The binder covered a surface of an RNA-binding S4 domain-containing protein where helices, loops and part of a strand placed nonpolar side chains among acidic and basic ones. It was an antibody Fv, numbered here sequentially along each chain.

Target sequence: MQYLEFDLDGDYIELNQLLKLAGIADSGGQGKAIVASGAVSVDGMQELRKTAKIRPGQLVQLDGVEIRVLAWNPDAEPDA

Starting design: VH: QITLKESGPTLVKPTQTLTLTCTVSGFPLRKFIIHWIRQPPGKALEWLGVILLKDRTKYNAAFMSRLTITKDNSKNQVVLTMNNMDPVDTATYYCARESAYEDGLAYWGQGTLVTVSS VL: DIQMTQSPSSLSASVGDRVTITCKASQDVDTDLAWYQQKPGKAPKLLIYDATSRYTGVPDRFSGSGYGTDFTFTISSLQPEDIATYFCQQYWATPFTFGQGTKLEIK

Predicted complex (target, then binder):
Amino acid sequence: MQYLEFDLDGDYIELNQLLKLAGIADSGGQGKAIVASGAVSVDGMQELRKTAKIRPGQLVQLDGVEIRVLAWNPDAEPDA
Amino acid sequence: QITLKESGPTLVKPTQTLTLTCTVSGFPLRKFIIHWIRQPPGKALEWLGVILLKDRTKYNAAFMSRLTITKDNSKNQVVLTMNNMDPVDTATYYCARESAYEDGLAYWGQGTLVTVSS
Amino acid sequence: DIQMTQSPSSLSASVGDRVTITCKASQDVDTDLAWYQQKPGKAPKLLIYDATSRYTGVPDRFSGSGYGTDFTFTISSLQPEDIATYFCQQYWATPFTFGQGTKLEIK
């Protein structure tokens, strides 16, 4: 099981793009295909919407990987 | 204003290691992925690789044995290192970024020509 | 690797003409295809992403269509400033690959 954290700056990220930025998909389009295949759950429920909006606090799961989406906090990420 | 600029040597001898630096401004580097692409004179663009979030990388298999991409978020710099340079590696080297959370390389550096010759 | 083949390799047209360039992928790339304009000595400029979407600030005369393996880029009415080389690029799978380019000239 691989555990990843994603610090989101903004209100949401689309699910297919999250998979790309995490390196799970090569592209946003591959991310869409992975979601459409039924392989992805959000907060424990299967998600089929390719561009579902993912917000801080949510957990994205697929076989062998969990991604916890966190709110980006500039005070918690010191420079250098 | 989003900018990227490549810097480094313009002339390298065969077998030497090339080090290029992409200096970015106008966005927080830690939140965006950066691509390296090159263009041999008169030829098509070649994708070299990308540095993703958490310093994960994906490389073009044709180059991966001699290619390393790293970054320093505090300096707004992404560094390309390519070992064992050969004259066929003569090209203009670019760093590039996608638009925010969209596909397609919207922002490119001006490019730097690297010539590999004796 | 996914091979991108553009047609034609060069094209000469008059101001006001409709220009069409095609790009064929050796494998299905869905809609993960971009079109770029490149002028001599300059970096590529993104025109179209996701096969059909115009990037911000790109004039309406530029359009893209296609899905899967067959893609078309169109300039509806050629302008003098459109002299350039045009490239397609797939970003479905790494390594991302570019077409060899179409050099567009004005008669």

All structures and binding effects described here were calculated, and only experiments could confirm them. Binder residues are labelled heavy or light, and unlabelled residues belong to the target. Initially, the heavy loops reached from F6, D9 and W72 across K20 and L21 to D26, while the light loops lay along D26 to Q30. Each mutant was made from, and compared with, the best design so far.

The first mutant combined heavy E to Y at position 98 with heavy Y to Q at position 101, both in CDR-H3. The glutamate had formed a salt bridge with K20, and the tyrosine had rested against I13 and L21. The predicted loss was large. The complex could not be modelled reliably, and either substitution might have been responsible.

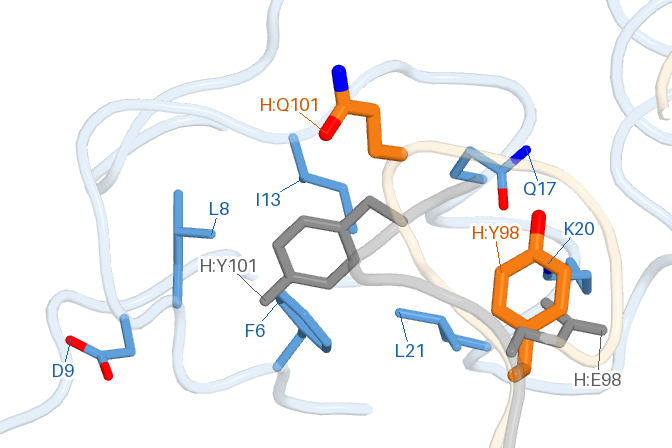
Heavy E to Y at position 98 and Y to Q at position 101 are overlaid on the earlier pose near I13, K20 and L21, with old side chains gray, new ones orange and target residues blue. Here and below, any dashes link polar atoms that lie close in one sampled model; some don't hold up in repeat predictions, and the text doesn't count them.

Heavy E to H at position 98 changed only the partner of K20. It brought a predicted loss, again with no dependable binding geometry. Histidine carries no negative charge, so the missing salt bridge was a likely cause.

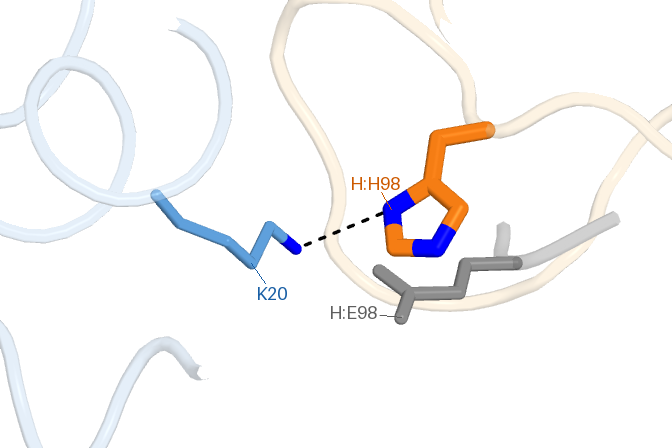
Heavy E to H at position 98 is shown beside K20.

Heavy Y to T at position 101 replaced the ring lying against I13 and L21. Predicted binding was essentially unchanged. Threonine made no lasting contact, and heavy R56 lost its hydrogen bond to the A22 backbone. In this arrangement, the ring apparently contributed little.

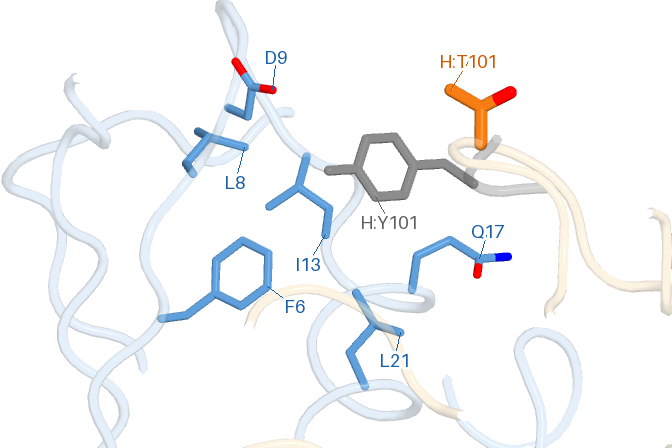
Heavy Y to T at position 101 is shown near I13 and L21.

In CDR-H2, heavy L to P at position 52 accompanied heavy R to Y at position 56. The leucine had grazed K20, L21 and G23, and the arginine had hydrogen-bonded to the A22 backbone. Neither a gain nor a loss was predicted. Proline settled against G23 and tyrosine bonded to Q2, perhaps offsetting hydrogen bonds lost at A22, A25 and S27.

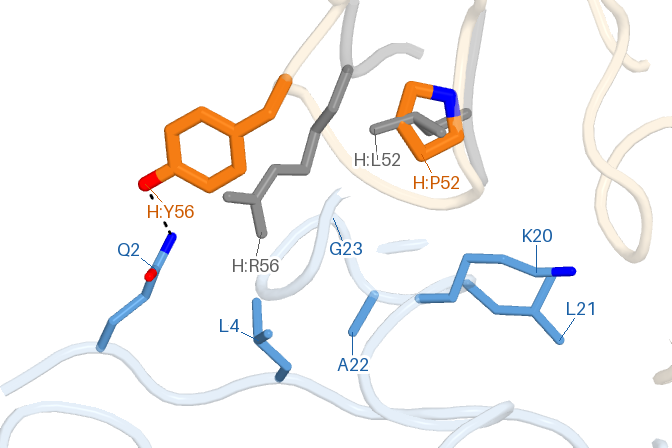
Heavy L to P at position 52 and R to Y at position 56 appear with Q2, A22 and G23.

Heavy E to R at position 98 reversed the charge facing K20, while light D to E at position 32 lengthened a CDR-L1 residue bonded to S27 and the G29 backbone. A large predicted loss followed, and the binder's placement was uncertain. Repulsion between arginine and K20 was plausible, although the light substitution could have contributed.

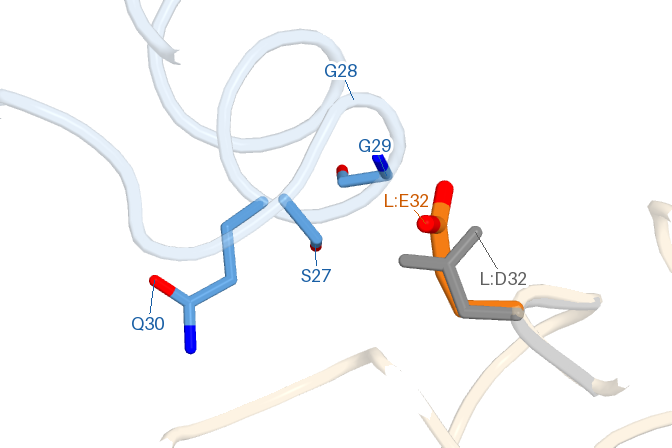
Light D to E at position 32 is overlaid on the earlier pose near S27 and G29.

Heavy I to V at position 33 shortened a CDR-H1 side chain resting on L21. The prediction hardly moved. Valine only brushed L21, but heavy A100 now lay against that residue and may have compensated.

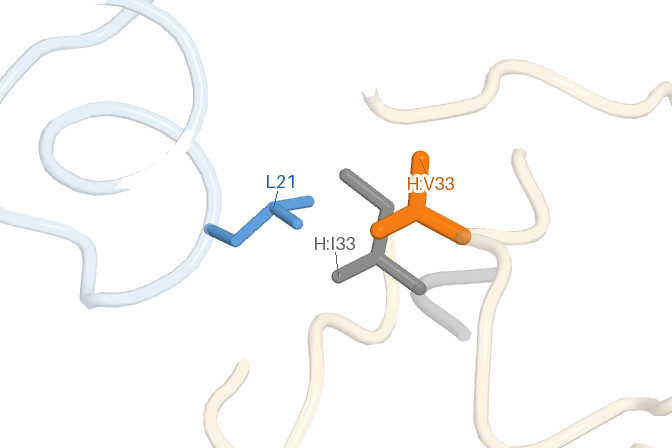
Heavy I to V at position 33 is shown beside L21.

Heavy R to Q at position 30 was paired with heavy E to Y at position 102, replacing residues that had leaned on W72 and skimmed K20, respectively. Predicted binding stayed level. Neither new residue held a contact, and heavy K58 left G23 and A25, but new salt bridges from light D30 and light D32 to K32 possibly restored the balance.

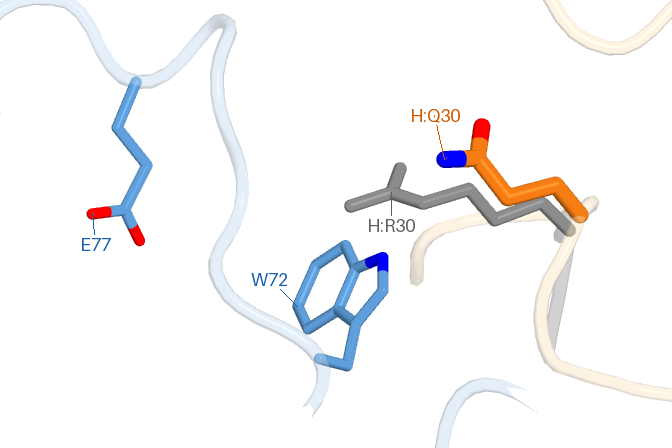
Heavy R to Q at position 30 appears with W72 and E77.

Heavy D to N at position 103 neutralised a CDR-H3 residue that had hydrogen-bonded to Q17 and paired with K20. No appreciable change was predicted. Asparagine kept the hydrogen bond without the salt bridge, and the binder shifted, bringing light D30 and light D32 to K32. This charge seemed dispensable, perhaps because heavy E98 remained available to K20.

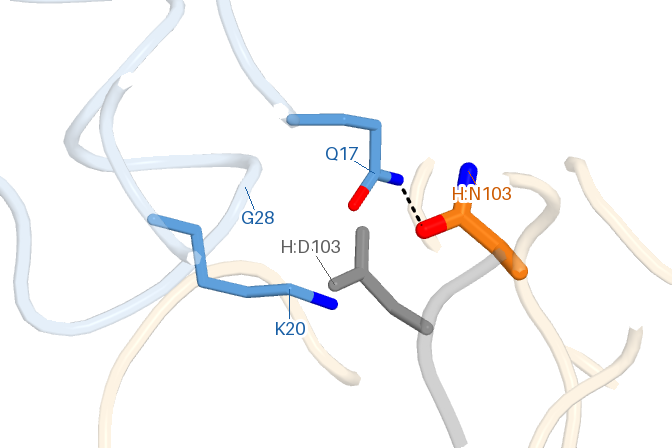
Heavy D to N at position 103 is shown with Q17, K20 and G28.

Heavy K to R at position 58 came with heavy E to W at position 98. The lysine had engaged D26 and the backbone of G23 and A25, and the glutamate had paired with K20. The result was a large predicted loss, with no trustworthy model of the complex. A bulky, uncharged ring probably suited K20 poorly, though its effect was not isolated.

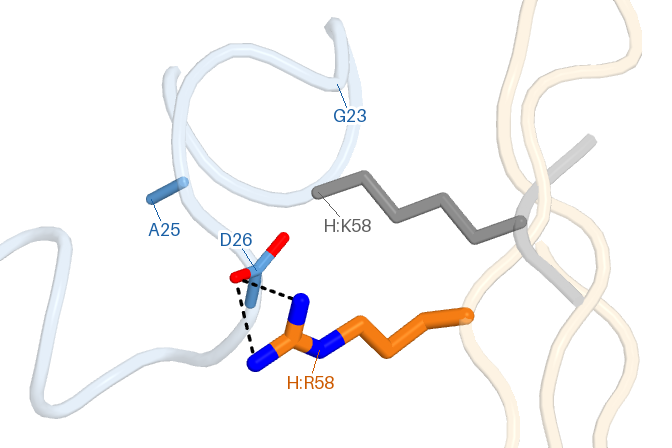
Heavy K to R at position 58 appears with G23, A25 and D26.

Heavy L to Y at position 52 replaced the leucine in glancing contact with K20, L21 and G23. This produced a large predicted gain, and the mutant displaced the starting design as the best design so far. Tyrosine lay against D26 and hydrogen-bonded to its backbone, which neither a leucine nor a proline side chain could do. The binder shifted, giving up some contacts with F6, A22 and G23, while heavy R56 paired with D26 and heavy I33 and the heavy E102 backbone reached K20. Heavy Y101 now nestled among F6, L8, I13 and L21 and bonded to the D9 backbone. The gain probably reflected this wider reseating as well as the new bond.

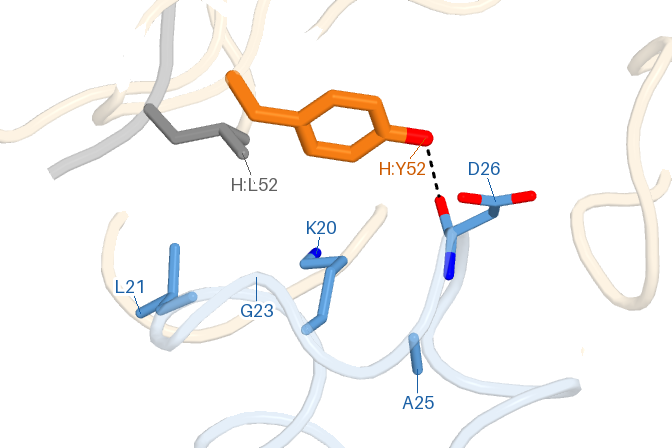
Heavy L to Y at position 52 is shown with K20, L21, G23 and D26.

With heavy Y52 retained, heavy E to R at position 98 and heavy Y to R at position 101 replaced the partner of K20 and the newly seated ring. The calculations predicted a large loss and gave no reliable placement. Positive charges presumably fitted badly beside a lysine and a nonpolar patch.

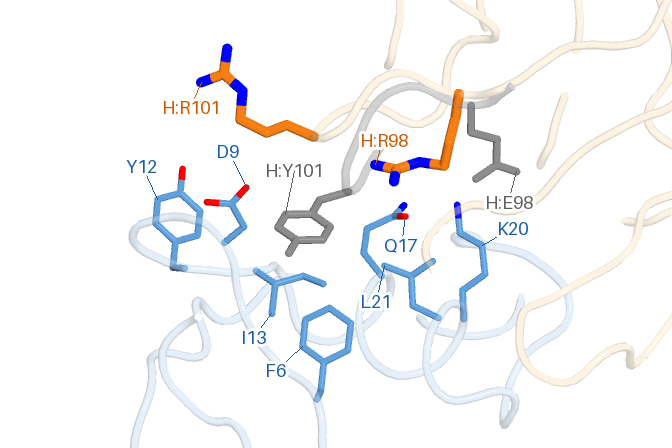
Heavy E to R at position 98 and Y to R at position 101 are overlaid on the earlier pose near F6, I13, K20 and L21.

Heavy R to Q at position 56 was combined with heavy E to Y at position 102. The arginine had bound D26 and the A25 backbone, and the glutamate's backbone had bonded to K20. Predicted binding remained much the same. The replacements merely grazed G23 and Q17, respectively, while light D32 closed on K32, suggesting that the lost bonds were not essential.

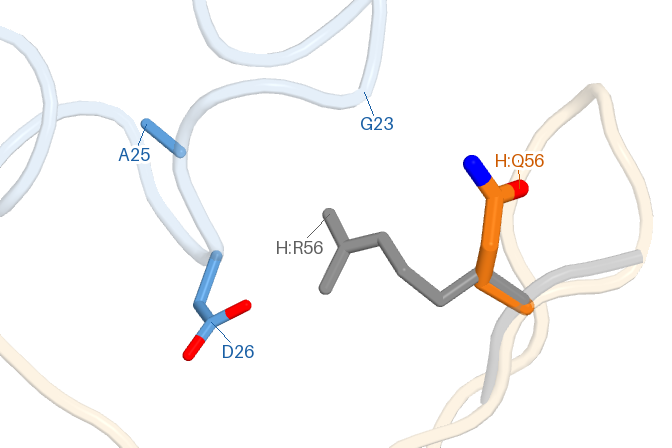
Heavy R to Q at position 56 appears with G23, A25 and D26.

Heavy Y to N at position 101 removed the ring from the patch around I13, and light D to E at position 30 extended an acid paired with K32 and K50. Together they gave a predicted loss. Neither replacement maintained a contact, and the binder moved, gaining contacts at D9 and W72 but losing bonds to Q17, K20 and D26. Either substitution could have unsettled it.

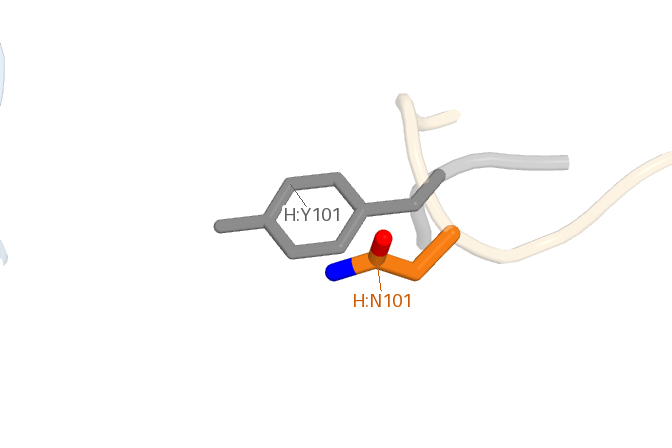
Heavy Y to N at position 101 is shown with the earlier binder overlaid on the new pose.

Heavy Y to L at position 101 exchanged the ring touching F6, L8, I13 and L21 for a smaller nonpolar group. A loss was predicted. Leucine only skimmed Q17, and the binder shifted so that heavy Y52 and heavy R56 lost their bonds to D26. Since threonine had been tolerated earlier, the ring seemed to matter chiefly in the arrangement adopted with heavy Y52.

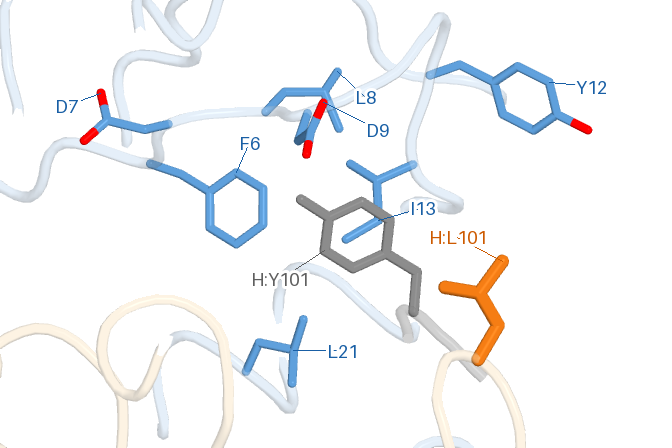
Heavy Y to L at position 101 appears with F6, L8, I13 and L21.

Heavy R to P at position 30, where arginine now just reached D79, accompanied heavy Y to I at position 101, over the same nonpolar patch. This mutant also showed a predicted loss. In the shifted complex, proline had no stable partner and isoleucine only brushed Q17. As with leucine, hydrophobicity apparently could not replace tyrosine's reach and hydrogen bond, although proline might have shared the cost.

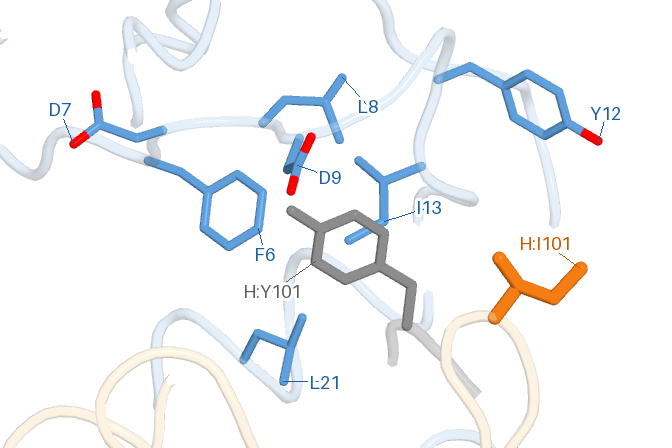
Heavy Y to I at position 101 is shown near F6, D9, I13 and L21.

Heavy R to H at position 30 and heavy I to D at position 33 altered the marginal contact with D79 and the packing against K20 and L21. The predicted loss was a large one. Histidine found no steady partner, and aspartate scarcely met K20 or L21. Because valine had been tolerated at heavy position 33, a charge beside nonpolar L21 was the likelier cause, but it was not tested alone.

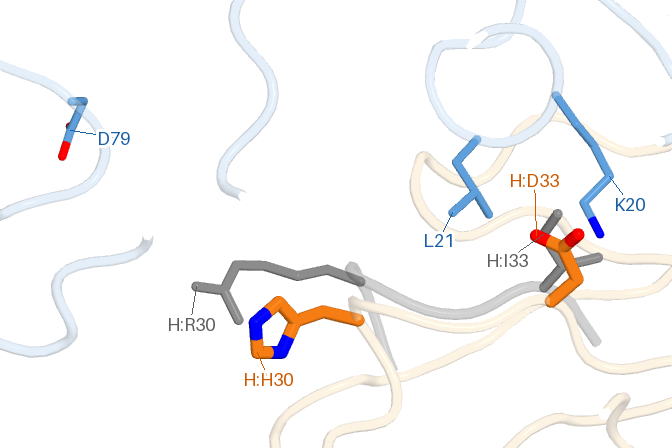
Heavy R to H at position 30 and I to D at position 33 appear with K20, L21 and D79.

Heavy G to V at position 104 changed a residue with no persistent target contact, and light T to D at position 31 changed one that lightly touched K32. The pair yielded a predicted gain and was carried forward. Aspartate formed a salt bridge with K32. Valine made no steady contact, yet heavy Y52 and heavy D103 now pressed against K20, the latter also against S27. Better charge pairing, a subtly reshaped CDR-H3, or both could explain the result.

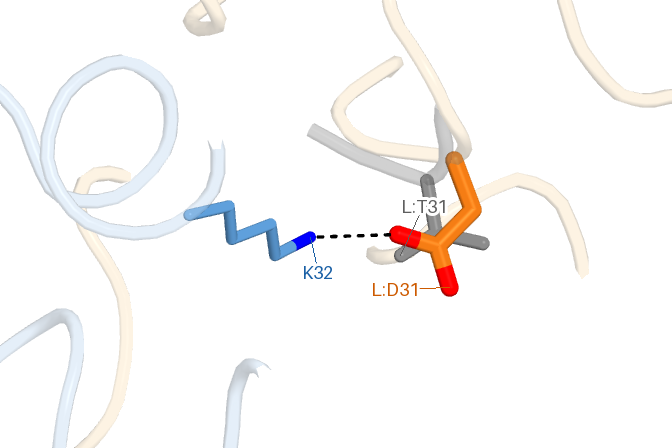
Light T to D at position 31 is shown beside K32.

Heavy A to H at position 100 was joined by heavy E to S at position 102. The alanine had lacked a stable contact, and the glutamate now sat near the similarly charged E14. A gain was predicted, and both substitutions were kept. Histidine lay against D9 and hydrogen-bonded to its backbone, while the serine's backbone bonded to Q17 and K20. The added bonds and relief of repulsion may both have helped, although earlier mutants with uncharged tyrosine at heavy position 102 had shown no predicted gain.

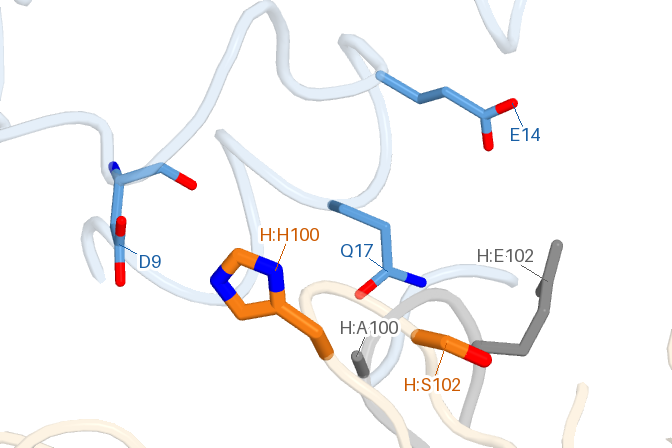
Heavy A to H at position 100 and E to S at position 102 appear with D9, E14 and Q17.

This mutant was the best design overall, with a large predicted gain over the start and a confidently modelled interface. Its substitutions had introduced heavy Y52, heavy H100, heavy S102, heavy V104 and light D31.

Final design: VH: QITLKESGPTLVKPTQTLTLTCTVSGFPLRKFIIHWIRQPPGKALEWLGVIYLKDRTKYNAAFMSRLTITKDNSKNQVVLTMNNMDPVDTATYYCARESHYSDVLAYWGQGTLVTVSS VL: DIQMTQSPSSLSASVGDRVTITCKASQDVDDDLAWYQQKPGKAPKLLIYDATSRYTGVPDRFSGSGYGTDFTFTISSLQPEDIATYFCQQYWATPFTFGQGTKLEIK

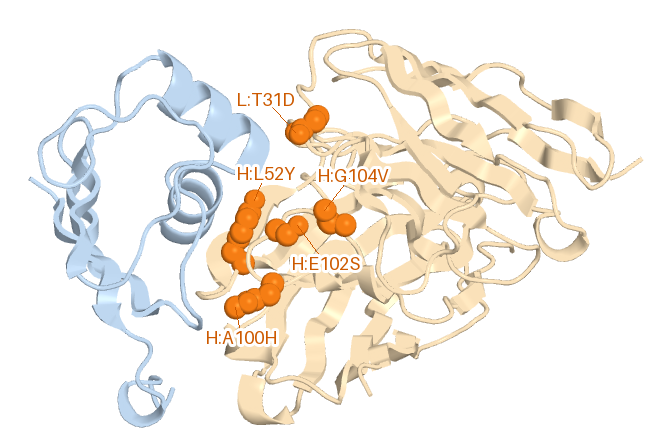
The whole final complex is shown with the target pale blue, the binder pale orange and side chains that differ from the start as orange spheres.

Taken together, the predictions favored a tyrosine at heavy position 52 to reach D26 and, alongside it, a tyrosine at heavy position 101 to cover F6, L8, I13 and L21. They also favored glutamate at heavy position 98 opposite K20 and a nonpolar side chain at heavy position 33 against L21. Paired substitutions supported an acid at light position 31 facing K32 together with valine at heavy position 104, and histidine at heavy position 100 beside D9 together with serine at heavy position 102. Heavy K58 at D26 and light W92 along S27 to A33 also contributed contacts, though their importance was not isolated, while heavy positions 30, 56 and 103 tolerated some change. The predictions argued against removing the acid at heavy position 98, against replacing heavy Y101 once it was seated in the nonpolar patch and, less directly, against placing a charge beside L21.